Shaping a minibinder for a bacterial rubrerythrin

The target is a bacterial protein of the rubrerythrin family. The site is a helical surface that mixes small, aromatic and charged side chains, and the binder is a 71-residue miniprotein.

Target sequence: MSEKTSENLHAAYEGESKAVVRLKVFAEKAEEEGYPEVARLFRAISESEAIHARNNLRLLDVVKDTETNLSESFARETKVAAVGYGSFIPVAESEGNGKAVTMFTWARDVEEVHAGLYEKALEHLLAEELPTYYICGVCGYVSDGSLPDRCPVCGAPADRFFTQE

Starting binder: MLTEEELDAIEAQFDAVYEQYENGEITQFQAWKAMDAIYKENKKTDESRAQLAPLFEPAFDAVSGDKLDLF

The two are predicted to dock like this:
Amino acid sequence: MSEKTSENLHAAYEGESKAVVRLKVFAEKAEEEGYPEVARLFRAISESEAIHARNNLRLLDVVKDTETNLSESFARETKVAAVGYGSFIPVAESEGNGKAVTMFTWARDVEEVHAGLYEKALEHLLAEELPTYYICGVCGYVSDGSLPDRCPVCGAPADRFFTQE
Amino acid sequence: MLTEEELDAIEAQFDAVYEQYENGEITQFQAWKAMDAIYKENKKTDESRAQLAPLFEPAFDAVSGDKLDLF
Repeated sequence: MSEKTSENLHAAYEGESKAVVRLKVFAEKAEEEGYPEVARLFRAISESEAIHARNNLRLLDVVKDTETNLSESFARETKVAAVGYGSFIPVAESEGNGKAVTMFTWARDVEEVHAGLYEKALEHLLAEELPTYYICGVCGYVSDGSLPDRCPVCGAPADRFFTQE
Repeated sequence: MLTEEELDAIEAQFDAVYEQYENGEITQFQAWKAMDAIYKENKKTDESRAQLAPLFEPAFDAVSGDKLDLF
């Protein structure tokens, strides 16, 4: 797939995906500052951008069957941990950016956990019941089946976790 | 810190997994999993992680057929 339109679909998917997250963060800031109606606007437009990103992604023909999507998700998380965030940590250390070191280290460790969850799901693809997932709102760690007293990656207390159904 | 001899041996292990995949003896997922296991067995410190990344990434990408996007 080397057409210019394929390149444009990738660029649009990337830009729209970035906007989804950026607008959610802007909504959080608007809530903190006491502008809840503006926060609602940011969230509404974030959802609109997510629809655009989804439509571009589907045209790129990268959404496969579930078994393939799980296998590729394992591979991406594995590479992101080992090569992505893992390579960023020593650079942030050499620059004296302790906050980035912390964030990249948490992300690396969390991505290794994510890869394990995808592997487990793939090995039990025909399982009819999966556990409840508990997500740490601070670092993104995912616990399967139990709410820990503390996040094992970042140390956040249990009340920072949320579920996803 | 991994020695050059250890790194050479680890690189040979990655190469062996890729050869099995290329020959059709294992699936793509089996190859990714095997390479990850080799990496995890040898990543003992931040230093060894840094030494392994340049060996791990090309082997892992070769199984993928194209470069996996990091993000």

Every structure and binding outcome here is a computer prediction, and none comes from an experiment. Each trial mutates the baseline, the best binder so far, and is compared with it.

Trial 1. With E57M+L70I+F71H, the complex is predicted to weaken sharply. In the starting binder, E57 on helix 3 forms a salt bridge with target K79, while tail residues L70 and F71 cover the target's V80, G84, Y85 and F88. Losing a charge pair and making the tail more polar could both hurt, but the variant has no reliable pose to check.

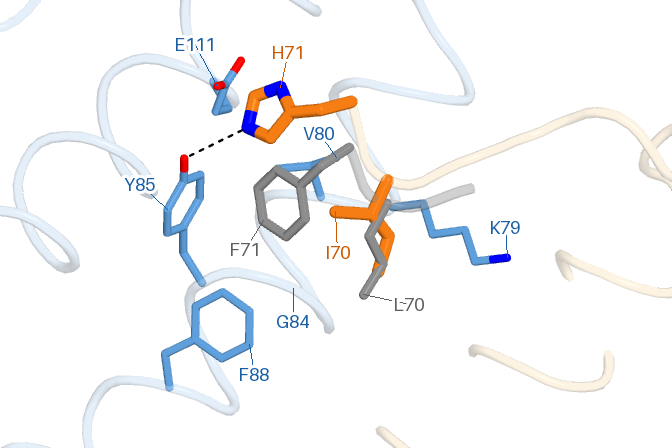
L70I and F71H near target K79, V80, G84, Y85 and F88, with old side chains gray, new ones orange and target residues blue. These views use one predicted model apiece and draw its polar contacts as dashes; the discussion ignores those that don't recur across predictions.

Trial 2. The W32V+D69E form is predicted to perform far worse than the baseline. W32, on helix 2, lies across target S71, E72, F74 and A75, and the backbone of tail residue D69 hydrogen-bonds to target R76. Valine probably cannot cover tryptophan's patch, though no trustworthy pose emerges.

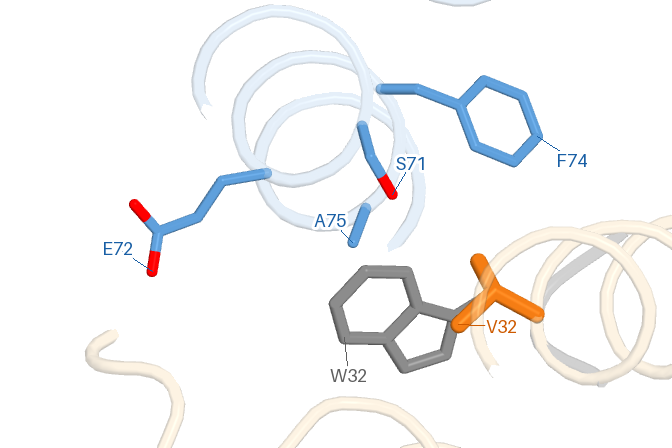
W32V beside target S71, E72, F74 and A75.

Trial 3. W32F+K43R+F60E seems to hurt predicted binding badly. Arginine keeps the charge that pairs the binder's loop residue K43 with target E112. The other mutations shrink W32 and put an acid where F60, on helix 3, rests against target A75, T78 and K79. Lost hydrophobic packing is plausible, but the placement is again uncertain.

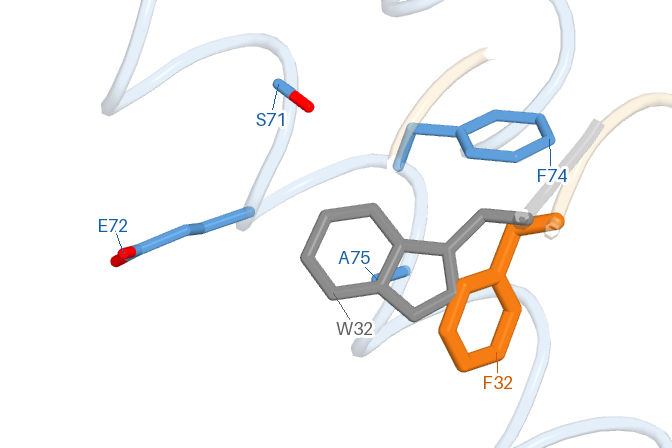
W32F overlaid on the baseline pose, near target S71, E72, F74 and A75.

Trial 4. Owing to D36W+L70V, the modelled complex strengthens. On helix 2, W36 keeps aspartate's contacts with target F74 and T78 and also reaches E112. V70 gives up leucine's packing and only grazes target R76. The broad ring in place of a partly buried charge is the likelier benefit, though neither mutation is tested alone. Both enter the baseline.

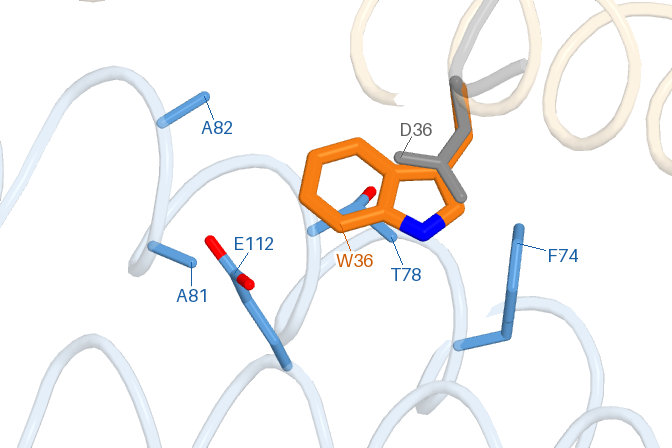
D36W among target F74, T78, A81, A82 and E112.

Trial 5. The F60M+D61I+F71W form does worse than the baseline in the prediction. M60 holds on to target A75 but lets go of K79, and I61 cannot make aspartate's salt bridge to that lysine. F71, which in this baseline has shifted to target H10, Y13, L57 and V62, becomes a tryptophan with no stable partner. The binder's E57 picks up K79, apparently without making good these losses.

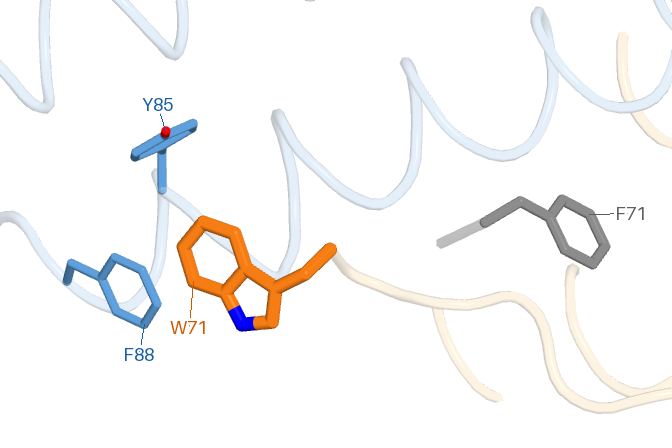
F71W near target Y85 and F88, with the old binder overlaid on the new pose.

Trial 6. W32Y+A62L appears very harmful to predicted binding. Y32 gains hydrogen bonds to target T78 and the backbone of A75, but leaves S71 and E72. Position 62, on helix 3, has no steady contact either way. The binder's K33 and D61 also lose their salt bridges, so the new hydrogen bonds may come at the price of a poorer overall fit.

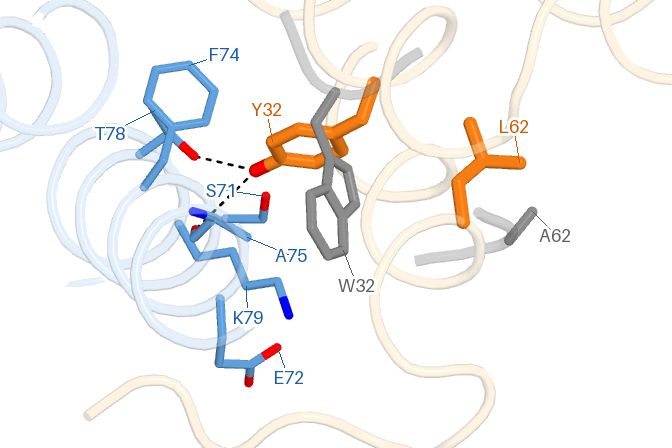
W32Y and A62L with target S71, E72, F74, A75, T78 and K79.

Trial 7. With W32N+W36Y, the computed complex becomes much weaker. N32 retains only target F74, and Y36 no longer reaches target E112. The neighboring binder residue F29 trades target S71 for E119. Shrinking both tryptophans probably leaves too little surface against the target helix.

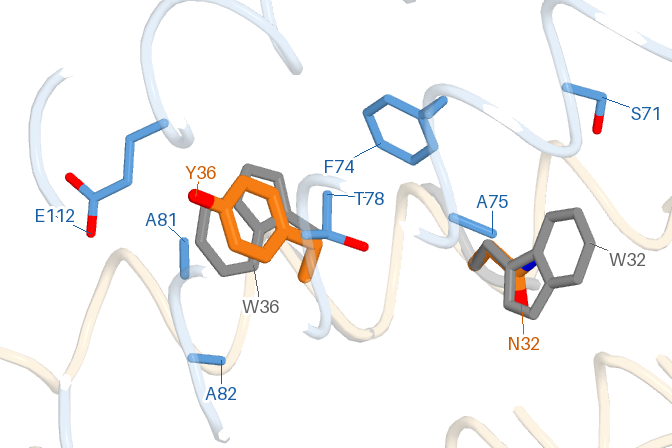
W36Y and W32N facing target S71, F74, A75, T78 and E112.

Trial 8. Against the target, D46E+F56S+L68Y is predicted to fall far below the baseline. On helix 3, glutamate preserves the charge that pairs D46 with target R108, but serine removes the ring that F56 sets on target A82. Tyrosine adds bulk where tail residue L68 meets target R76. Without a dependable pose, the cause stays open.

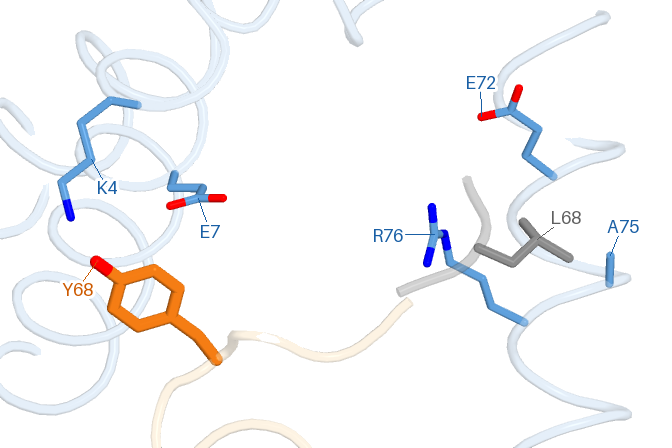
L68Y overlaid on the baseline pose, near target E72, A75 and R76.

Trial 9. R49Y+D69E seems to hurt predicted binding. R49, on helix 3, lies against target R108 despite their like charges and forms a salt bridge with target E112. Tyrosine keeps the packing but loses the bridge. E69 loses the backbone hydrogen bond to target R76 and sits near another acid, target E14. Either change could explain the decline.

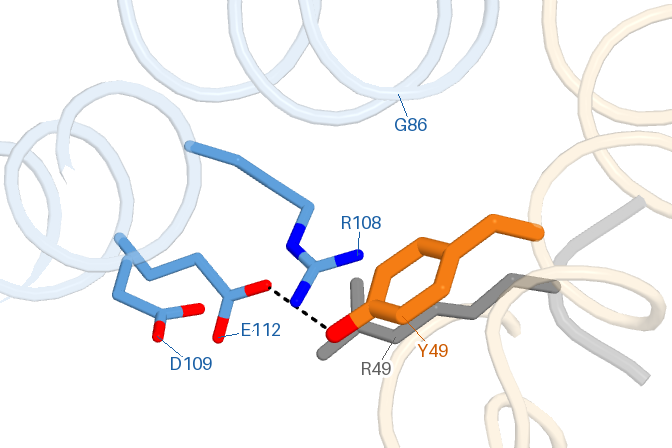
R49Y beside target G86, R108, D109 and E112.

Trial 10. After K33R+D69H+F71Y, the modelled complex holds about as well as before. R33, on helix 2, keeps lysine's packing on target F74 and E119 but drops the salt bridge to E123. H69 loses the bond to target R76, and Y71 retains only target Y13. These contacts may matter little in this pose, or the effects may cancel. The baseline stays.

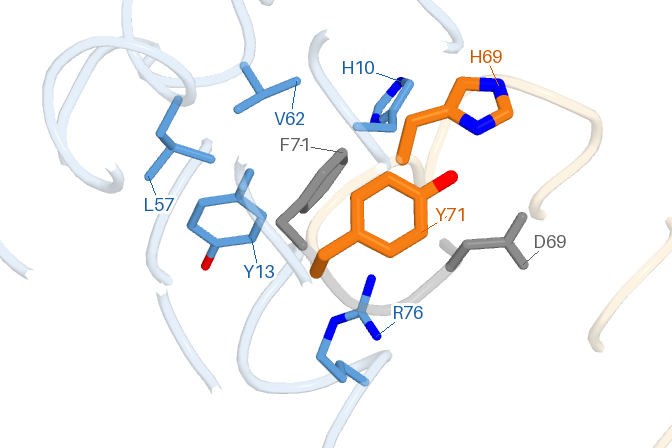
F71Y and D69H with target H10, Y13, L57, V62 and R76.

Trial 11. The A50Q+V70L form is predicted to outperform the baseline. Alanine 50, on helix 3, made no lasting contact, whereas glutamine hydrogen-bonds to the backbone of target G86 and rests on P90. Leucine, restored at 70, returns to target K79 and G84. Both longer side chains seem to reach surface that the shorter ones missed, and both are carried forward.

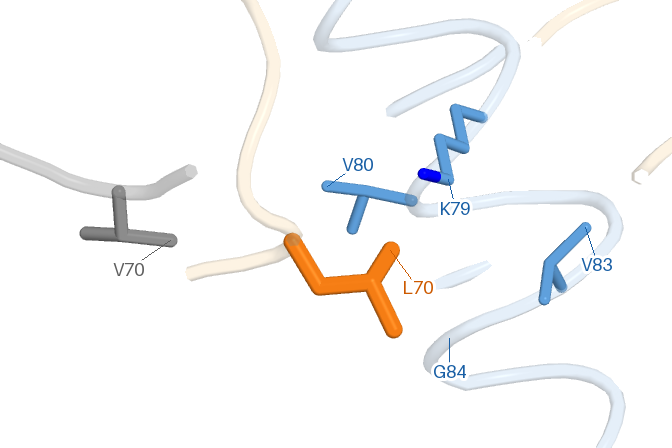
V70L near target K79, V80, V83 and G84, with the old binder overlaid on the new pose.

Trial 12. R49V+L68H looks very damaging to predicted binding. V49 touches target G86 but abandons R108 and the E112 salt bridge. H68 moves to target H10, giving up leucine's packing on A75 and R76 and its backbone hydrogen bond to K79. Both replacements tried at 49 lose the E112 pairing and accompany a decline, which suggests that the charge is useful.

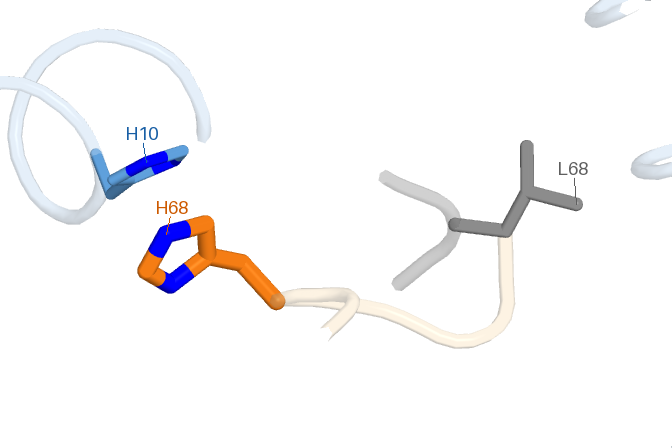
L68H beside target H10, with the old binder overlaid on the new pose.

Trial 13. Owing to W36D+Y39F, the predicted complex weakens greatly. D36 touches only target T78, losing F74 and E112. Further along helix 2, F39 sits on target A82 just as tyrosine did. This points to the missing tryptophan, in agreement with trial 4, although tyrosine's hydroxyl could also matter.

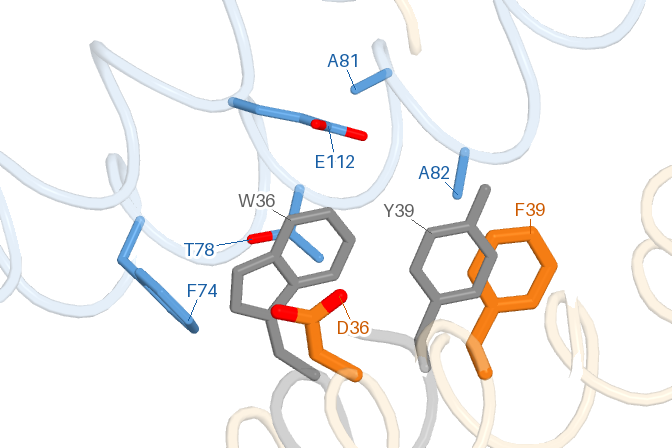
W36D and Y39F with target F74, T78, A81, A82 and E112.

Trial 14. The K33R+D46E+P58K form performs better than the baseline in the prediction. R33 adds packing on target F74 but loses lysine's salt bridges to E119 and E123. E46 keeps the bridge to target R108 and is no longer close to the like-charged E93. Position 58 has no steady contact before or after, though removing proline may stabilize helix 3. The credit cannot be divided, and all three are kept.

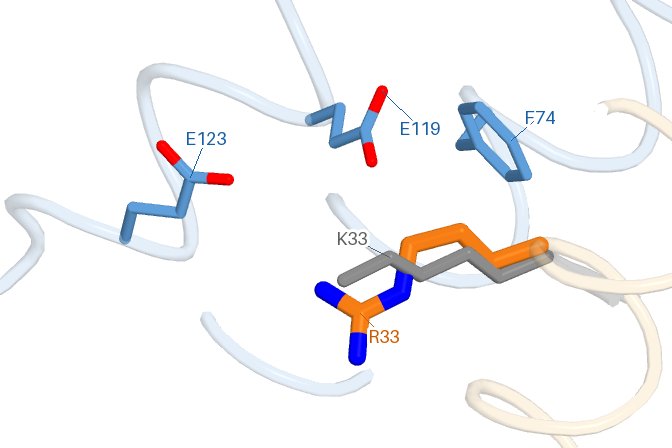
K33R near target F74, E119 and E123.

Trial 15. E4Q+M35A seems not to matter for predicted binding. Neither position, on helices 1 and 2 respectively, engages the target before or after, which probably explains the tie. The baseline is unchanged.

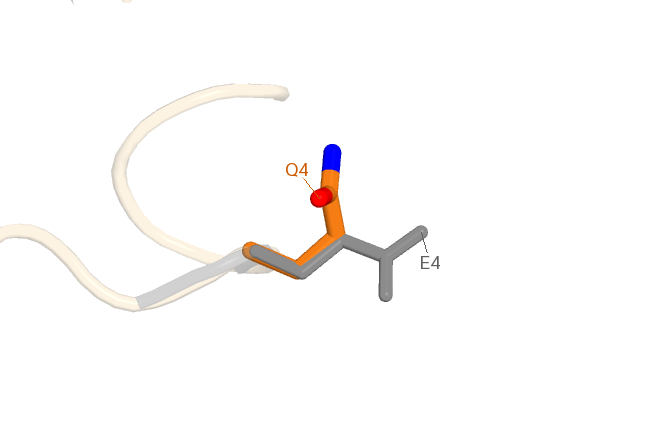
E4Q, with no target residue close enough to draw.

Trial 16. With E22D+M35A, the modelled complex stays about as strong as before. The acid at 22, on helix 1, merely gets shorter, and like position 35 it makes no lasting target contact. Neither mutation is adopted.

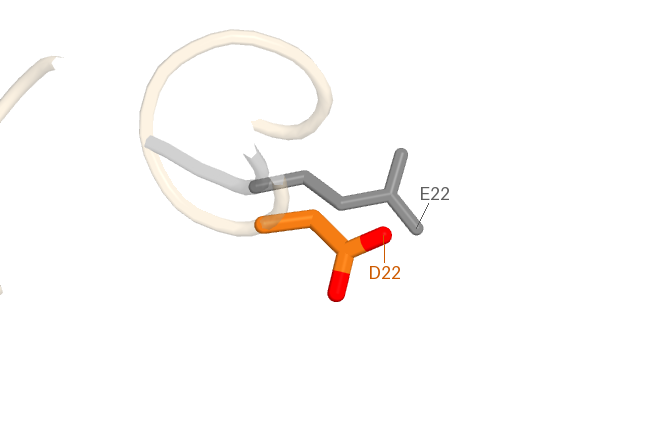
E22D, with no target residue within drawing range.

The best design is the one from trial 14, which carries K33R+D36W+D46E+A50Q+P58K relative to the start. It is predicted to bind far better than the starting binder, with a confidently modelled interface.

Final binder: MLTEEELDAIEAQFDAVYEQYENGEITQFQAWRAMWAIYKENKKTEESRQQLAPLFEKAFDAVSGDKLDLF

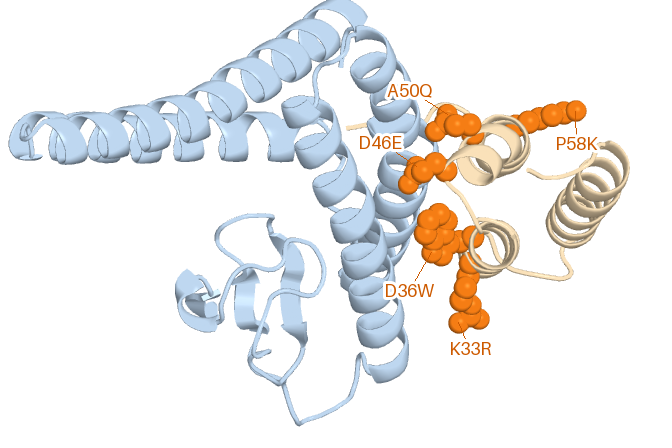
The final complex, with the target pale blue, the binder pale orange and side chains that differ from the start as orange spheres.

The predictions favor large aromatic side chains along the target helix from S71 to A82, where many small residues leave room for them. Binder W32 and W36 look most important, flanked by F29, Y39, F56 and F60. In the tail, leucine at 70 and phenylalanine at 71 cover the target's patch of V80, G84, Y85 and F88, though the tail's position varies between models.

Around this core, the models favor positive binder residues at 43 and 49 for target E112, an acid at 46 for R108, and another at 61 for K79. The best design also has glutamine at 50 to reach the target's G86 backbone and arginine at 33 against its F74 and E119.

The predictions argue against shrinking either tryptophan, removing the charge at 49, or putting polar residues at 56, 60 or 68, with the caution that each of these changes came alongside others. The mutations tried at binder positions 4, 22 and 35 offer no predicted gain.